Fitting a helical minibinder to a DUF3426 domain

A surface made of strands and loops poses an awkward chemical problem for a helical binder. Nonpolar side chains, exposed backbone and charged groups lie close together, and burying the first can cost the others their hydrogen bonds to water. The target here, a DUF3426 domain-containing protein from unclassified Candidatus Omnitrophota, offered such a surface.

Target sequence: MDFESFPDIENFQKLPHQVLIKGGVPSYESGKGAELRGIVINNIGNQIGQLRVHLVLFDENRIPVFSTSAVPEPSVLPQGGIGAFMFELKDYPKAIEDHYLYTSWRFQDE

Starting binder sequence: SRWKRLKPILREMKPEIKALLKKAKAEAEDEDEDDGHHGHGEDNKDLIKILTNALEHIEEQLAQ

Backbone model:
């Protein structure tokens, strides 16, 4: 399964100035829920806040079947800062085939 | 406080970052042979720098 991803560390071409995501290995065990952990890196030249990581889950037909968000720790990142995030989904839809991560944020004065 | 949640995740992500960095360095060497002499190792330069800095950040946090 192949989804167009937002800029993340796994894209080895030129990386733009942006918030980068590296997700760990997701768990999609049937009947046990889902777990996905990772980091975000502020590769923008300024401090950012109101940072959220958004998760979308897809079935085998590429239909989004669930979405949620998490606030990384820390949630205010200076230039070059790293935040950690975690998703634990206990009532996970059993037809999940893939996932997608993206961020929302705003510049925040220092 | 924040390192209680951060350290376990950083510990989990450290080997992932190391693997990506190793792959990026290896691909920079292979690109000279793969695409018929383009010589554009610079395409991986930013990625290698970002991954190196991220790994240093992770190691600093884990050492606290």
């Amino acid at each position: 399964m192949d989804f167009e991803s937002f800029p993340d560390i796994e894209n080895f071409q030129k990386l733009p100035h942006q918030v980068l995501i590296k997700g760990g290995v997701p768990s999609y065990e049937s009947g046990k829920g889902a777990e996905l952990r990772g980091i975000v890196i502020n590769n923008i030249g300024n401090q950012i806040g109101q940072l959220r990581v958004h998760l979308v889950l897809f079935d085998e037909n590429r239909i989004p079947v669930f979405s949620t968000s998490a606030v990384p720790e820390p949630s205010v990142l200076p230039q070059g800062g790293i935040g950690a995030f975690m998703f634990e989904l206990k009532d996970y839809p059993k037809a999940i085939e893939d996932h997608y991560l993206y961020t929302s944020w705003r510049f925040q004065d220092e | 406080s924040r390192w209680k949640r951060l350290k376990p995740i950083l510990r989990e992500m450290k080997p992932e970052i190391k693997a990506l960095l190793k792959k990026a360095k290896a691909e920079a060497e292979d690109e000279d042979e793969d695409d018929g002499h383009h010589g554009h190792g610079e395409d991986n330069k930013d990625l290698i720098k970002i991954l190196t800095n991220a790994l240093e950040h992770i190691e600093e946090q884990l050492a606290q």

The binder had 64 residues and two helices, and it began without a reliably predicted position on the target. All structures and outcomes were computed rather than measured, with effects judged by comparing modelled interfaces. Each round mutated the running best and was compared with it.

Round 1. For this binder, mutating alanine 24 to valine in the first helix was predicted to hinder binding. Neither version settled convincingly on the target, so no contacts could explain the result. Valine generally suits a helix less well than alanine, which may have mattered. The starting design remained the running best.

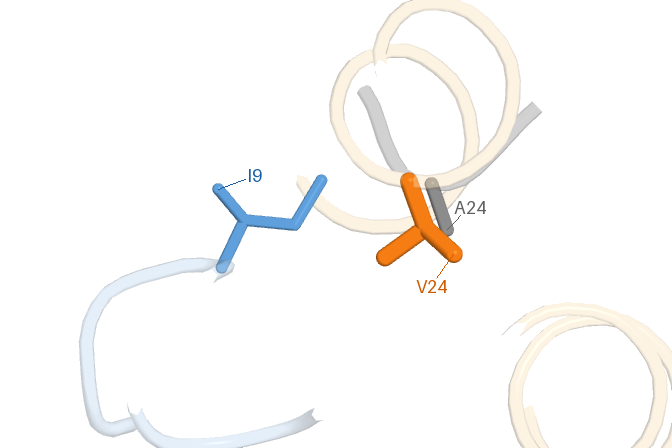
Alanine 24 to valine near target Ile9, with the old binder laid onto the new pose; in the close-ups, old side chains are gray, new ones orange and target residues blue. Only one of the repeated predictions is pictured each time, with dashes for its possible hydrogen bonds; a bond that most other predictions lack is treated as absent in the text.

Round 2. The variant combining leucine 10 to phenylalanine, methionine 13 to phenylalanine and asparagine 53 to serine was predicted to bind better. A defined interface now appeared. In the first helix, Phe10 lay against target Ile82, Gly83 and Ala84, while Phe13 covered target Lys22, Gly23, Gly38 and Ile39. In the second, Ser53 hydrogen-bonded to the backbone of target Gly80. Glycines leave a strand's backbone exposed, plausibly making room for flat rings, although no single mutation could be credited. All three were carried forward.

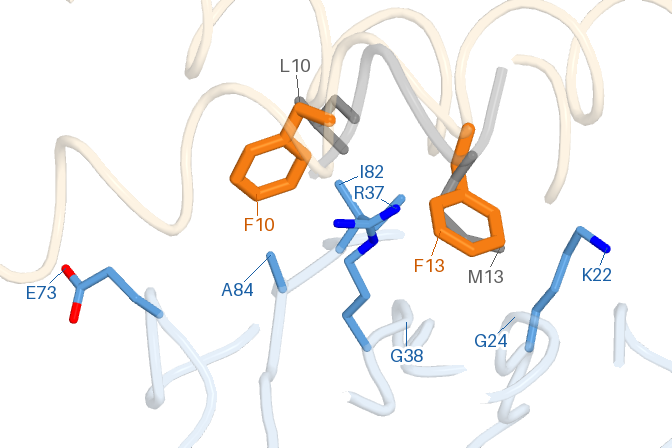
Methionine 13 to phenylalanine and leucine 10 to phenylalanine, with target Lys22, Gly24, Arg37, Gly38, Glu73, Ile82 and Ala84.

Round 3. Together, tryptophan 3 to arginine, isoleucine 9 to phenylalanine and isoleucine 50 to glutamine made predicted binding much weaker. Binder Trp3 had touched target Glu73, binder Ile9 had rested on target Arg37, Gly38, Ala84 and Met86, and binder Ile50 had met target Ile41, Asn43 and Gly80. The variant could not be placed reliably. Crowding at position 9 or lost nonpolar contact at 50 may have contributed, and the set was discarded.

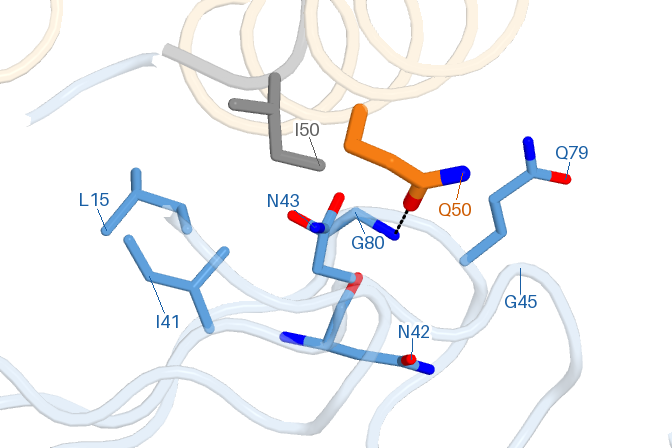
Isoleucine 50 to glutamine, with target Leu15, Ile41, Asn43 and Gly80.

Round 4. The combination of leucine 20 to tryptophan, glutamate 27 to lysine and leucine 51 to glutamate was predicted to hinder binding severely. Only binder Leu20 had kept steady contact with the target, at its Ile9, and the new pose was uncertain. Tryptophan may have been too bulky there, or a charge at 51 may have upset packing between the binder's helices. None was kept.

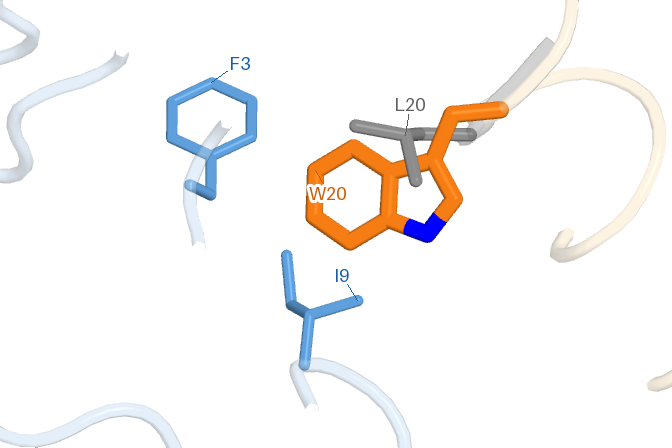
Leucine 20 to tryptophan near target Phe3 and Ile9, with the variant laid onto the earlier design's pose.

Round 5. With glutamate 31 to glutamine, the binder was expected to bind about as well as before. Neither side chain at this first-helix position touched the target consistently, so removing the charge apparently changed little. The running best kept its glutamate.

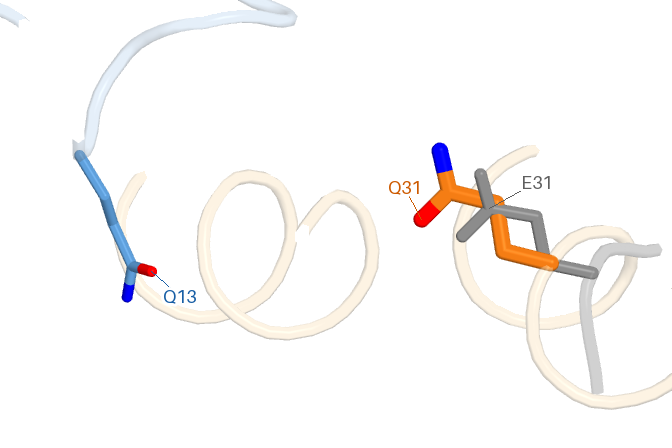
Glutamate 31 to glutamine, with target Gln13.

Round 6. Mutating leucine 6 to methionine, asparagine 44 to threonine and leucine 51 to tyrosine made predicted binding weaker. Binder Leu6 had sat against target Glu73, Ala84, Phe85 and Met86, whereas the two second-helix residues had no lasting target contact. With the variant's placement unresolved, the contacts could not say which mutation was responsible. The trio was dropped.

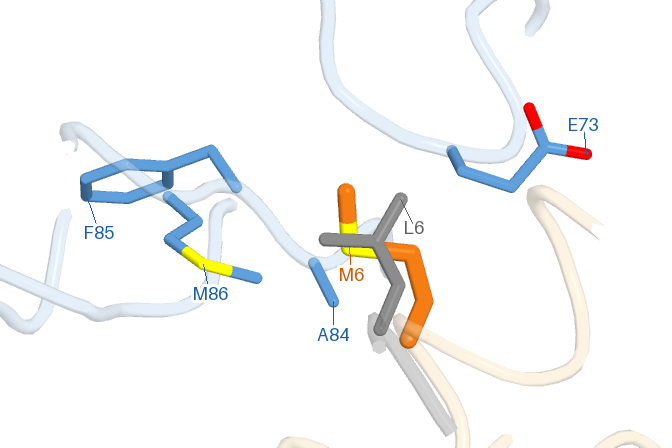
Leucine 6 to methionine, with target Glu73, Ala84, Phe85 and Met86.

Round 7. For this binder, leucine 6 to aspartate, phenylalanine 10 to threonine and aspartate 43 to alanine were together predicted to hinder binding greatly. Binder Leu6 and Phe10 had covered the target strand from Ile82 to Met86, and binder Asp43 had touched target Lys14. No dependable pose remained. Aspartate would have brought a negative charge beside target Glu73, and threonine could cover far less surface than a ring, so either was a plausible cause. All three were discarded.

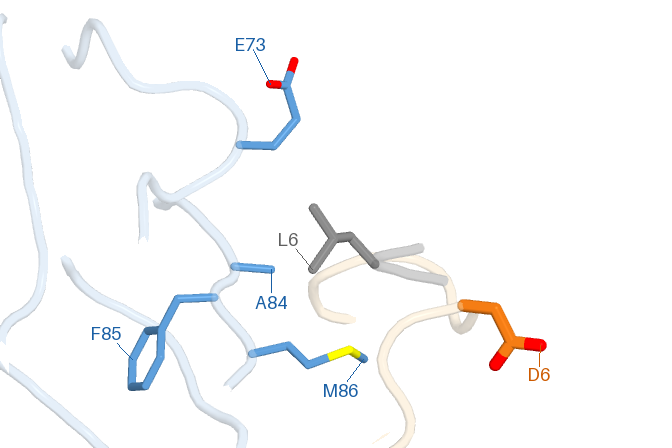
Leucine 6 to aspartate beside target Glu73, Ala84, Phe85 and Met86, with the variant laid onto the earlier design's pose.

Round 8. The alanine 54 to glutamine variant was predicted to bind worse. The binder's small methyl group had fitted against target Ile41, and with glutamine the docking became uncertain. This lone mutation suggested that the second helix passed too close to the target there for a long, polar side chain. Alanine stayed.

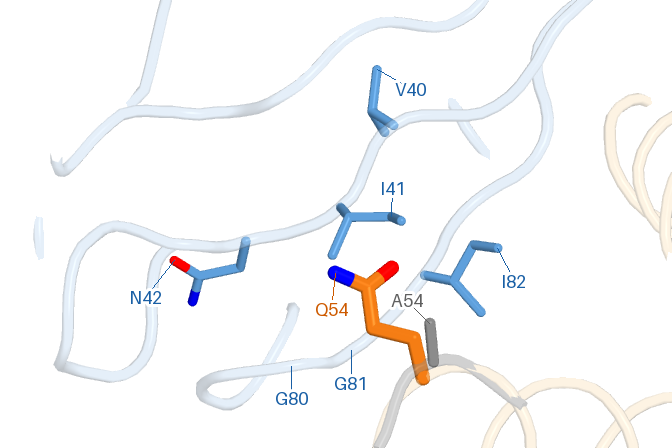
Alanine 54 to glutamine near target Ile41, Gly80, Gly81 and Ile82, with the variant laid onto the earlier design's pose.

Round 9. Mutating isoleucine 17 to leucine made predicted binding much stronger. In the first helix, the isoleucine had only grazed target Ile39 and Ile41; leucine grazed these and also target Ile9 and Ile82. Such light contacts hardly explained so large a gain. Leucine branches farther from the backbone and favors helices, so it may have fitted this nonpolar cluster more comfortably. The variant became the running best.

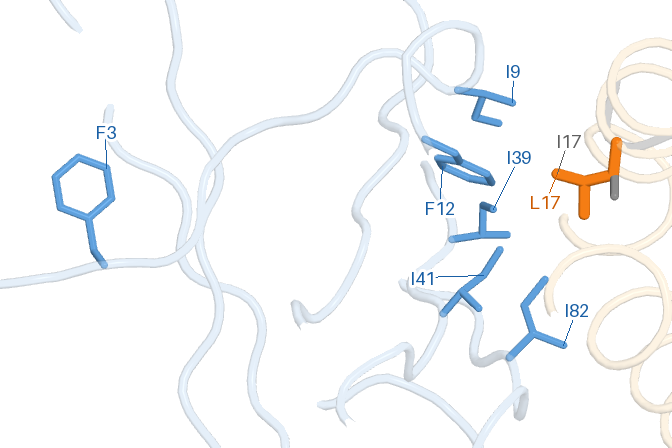
Isoleucine 17 to leucine, with target Ile9, Ile39, Ile41 and Ile82.

Round 10. Arginine 2 to valine, asparagine 44 to alanine and histidine 57 to valine were jointly predicted to hinder binding badly. Binder Arg2 had formed a salt bridge with target Glu73 and a hydrogen bond to the backbone of target Val71, neither of which valine's side chain could supply. Binder His57 had rested on target Gly81, while Asn44 had no regular partner. The variant lacked a clear pose, perhaps through losses on both helices, and was dropped.

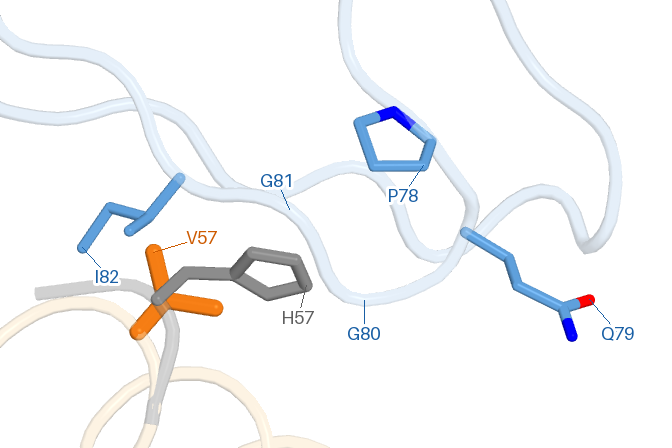
Histidine 57 to valine, with the target stretch from Pro78 to Ile82.

Round 11. The variant carrying glutamate 12 to arginine, leucine 20 to tryptophan and asparagine 44 to glutamine was predicted to bind far worse. Binder Glu12 had formed a salt bridge with target Arg37, which an arginine would be expected to repel. Binder Leu20 had brushed target Ile9, Glu10 and Phe12, and Asn44 had made no stable contact. The placement became doubtful, and none was retained. Tryptophan at 20 had now appeared in two weakened variants, though never alone.

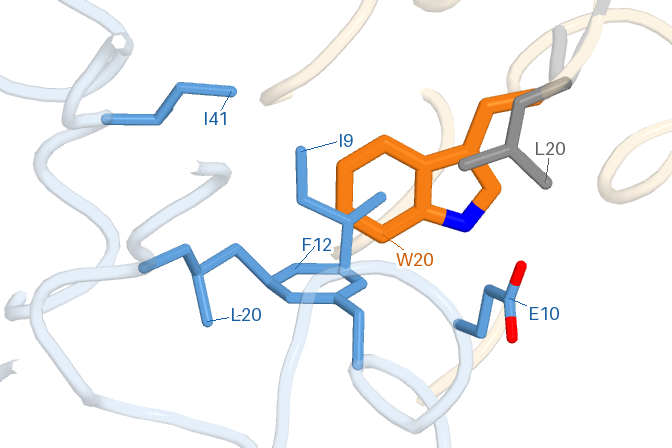
Leucine 20 to tryptophan, with target Ile9, Glu10, Phe12, Leu20 and Ile41.

Round 12. Combining phenylalanine 10 to proline, leucine 17 to glutamine, aspartate 43 to asparagine and leucine 47 to tyrosine made predicted binding far weaker. Binder Phe10 had covered target Ile82 through Ala84, Leu17 had skimmed the target's isoleucine cluster, and Leu47 had met target Phe12; Asp43 had no steady contact by this point. No trustworthy pose emerged. Proline may have disrupted the first helix, and glutamine would have put a polar group among nonpolar neighbors. The running best stood.

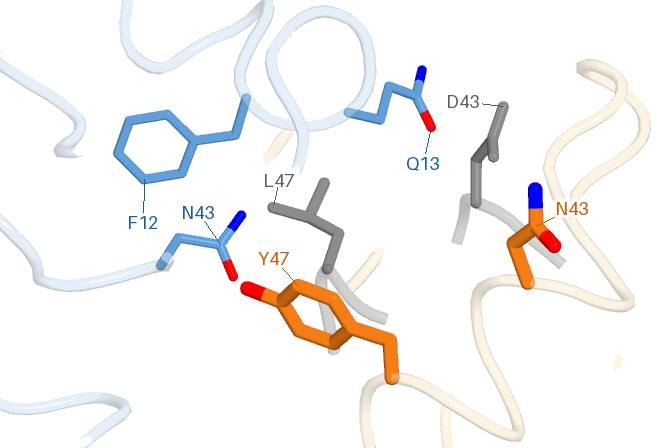
Leucine 47 to tyrosine and aspartate 43 to asparagine near target Phe12, Gln13 and Asn43, with the variant laid onto the earlier design's pose.

Round 13. For this binder, histidine 57 to threonine was predicted to hinder binding sharply. The binder's histidine had lain against target Gly81, and replacing it was enough to leave the docking unresolved. Threonine, like the valine of round 10, is short and branches next to the backbone, so it probably could not reach over the glycine as a ring could. Histidine was retained.

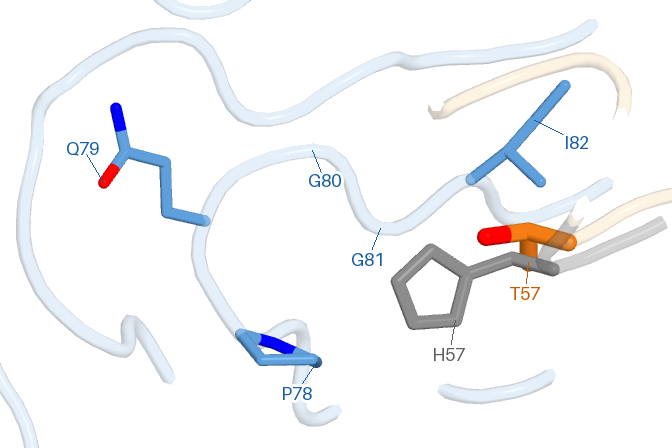
Histidine 57 to threonine, with target Pro78, Gln79, Gly80, Gly81 and Ile82.

Round 14. The variant with leucine 6 to methionine alone was predicted to bind better. Methionine kept the contacts with target Glu73, Ala84 and Phe85 but gave up target Met86, so added contact was not the explanation. Its flexible chain may simply have settled more easily. The loss in round 6 therefore perhaps came from the accompanying mutations, although the binder had also changed at position 17 since then. Met6 joined the running best.

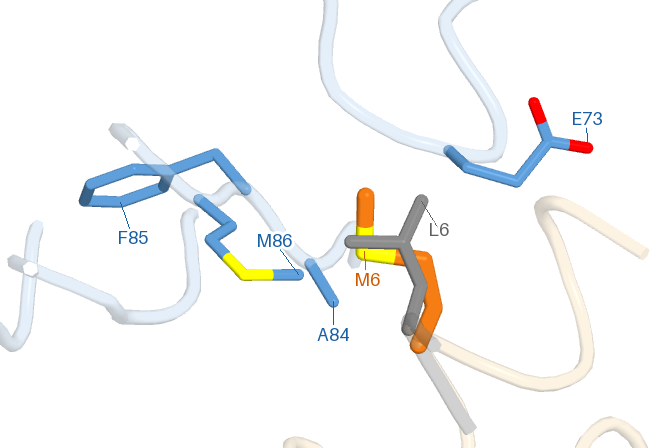
Leucine 6 to methionine, with target Glu73 and the Ala84 to Met86 stretch.

Round 15. Together, phenylalanine 10 to aspartate, glutamate 16 to glutamine, leucine 47 to arginine and serine 53 to phenylalanine made predicted binding much weaker. Binder Phe10 had touched target Ile39 and Ile82 through Ala84, Glu16 had paired with target Lys22, Leu47 had met target Phe12, and Ser53 had hydrogen-bonded to target Gly80. The variant found no convincing position. Placing charges at two nonpolar contacts while removing a salt bridge and a hydroxyl offered several possible causes. The set was discarded.

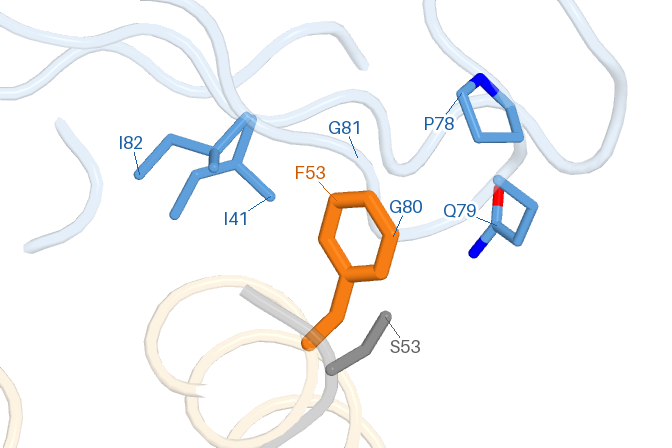
Serine 53 to phenylalanine near target Ile41 and Pro78 through Ile82, with the variant laid onto the earlier design's pose.

Round 16. Four second-helix mutations, aspartate 43 to serine, isoleucine 50 to leucine, isoleucine 58 to leucine and glutamine 61 to phenylalanine, were jointly predicted to help binding. Ser43 hydrogen-bonded to the backbone of target Gln13, where aspartate had made only glancing contact. Leu50 kept target Ile41 and Asn43 and exchanged Gly80 for Leu15, Leu58 stayed against target Ile82, and Phe61 rested on target Pro74, which glutamine had merely brushed. Elsewhere, binder Leu17 sat more firmly on target Ile39, binder Leu47 moved from target Phe12 to Leu15, and binder Glu27 came near the like-charged target Glu10. The hydrogen bond and the ring against proline were plausible contributors, but neither was tested alone. All four were carried forward.

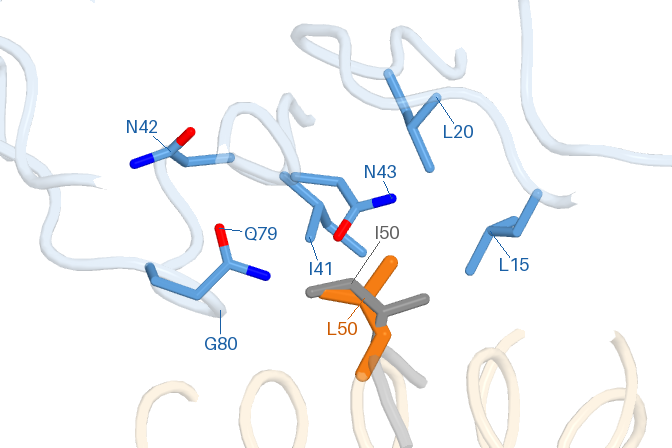
Isoleucine 50 to leucine, with target Leu15, Ile41, Asn43 and Gly80.

Round 17. With glycine 41 to valine, the binder was expected to bind about the same. Neither residue, near the start of the second helix, touched the target steadily. Binder Glu27 lost its contact with target Ile9, apparently at little cost. The mutation was not adopted.

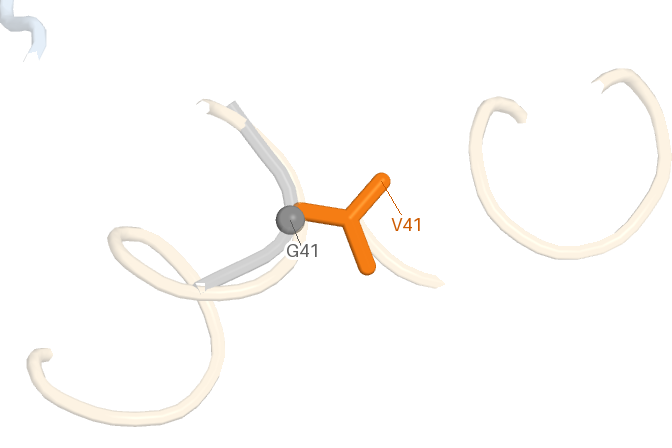
Glycine 41 to valine, with no target residue close enough to be drawn.

The best design overall came from round 16. It had a confidently modelled interface and was predicted to bind far better than the starting design.

Final binder sequence: SRWKRMKPIFREFKPELKALLKKAKAEAEDEDEDDGHHGHGESNKDLIKLLTSALEHLEEFLAQ

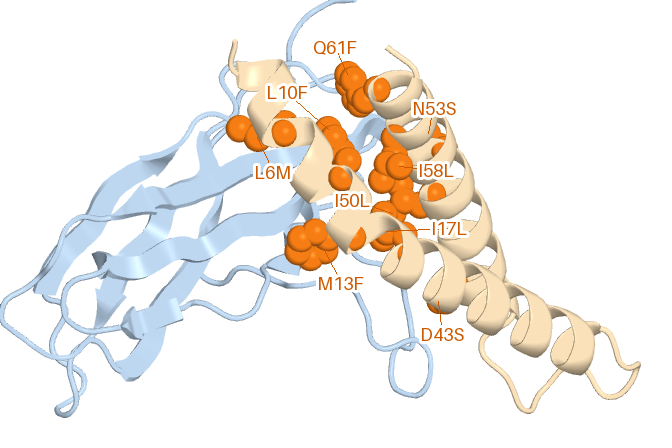
The whole final complex, with the target pale blue, the binder pale orange and side chains that differ from the start as orange spheres.

The predictions favored a nonpolar face spread over both binder helices. On the first, Met6, Ile9, Phe10 and Phe13 covered the target's strands, with the two rings over glycine-rich stretches, and Leu17 met target Phe6 and Ile39. On the second, Leu47 and Leu50 gathered around target Leu15, a small Ala54 fitted against target Ile41 and Ile82, Leu58 also met Ile82, and the rings of His57 and Phe61 rested on target Gly81 and Pro74. Single mutations gave the firmest support, favoring methionine at 6, leucine at 17, alanine at 54 and histidine at 57.

Around that face, the favored design matched the target's polar groups. Binder Arg2 paired with target Glu73 and binder Glu12 with target Arg37, while binder Ser43 and Ser53 hydrogen-bonded to the backbone of target Gln13 and Gly80. The mutations tried at binder positions 31 and 41 made little predicted difference.

The predictions argued most directly against a long, polar side chain at binder position 54 and a short, branched one at 57. On the weaker evidence of combined mutations, they also disfavored charged or polar residues in the nonpolar face, proline at 10, tryptophan at 20 and the loss of the flanking salt bridges.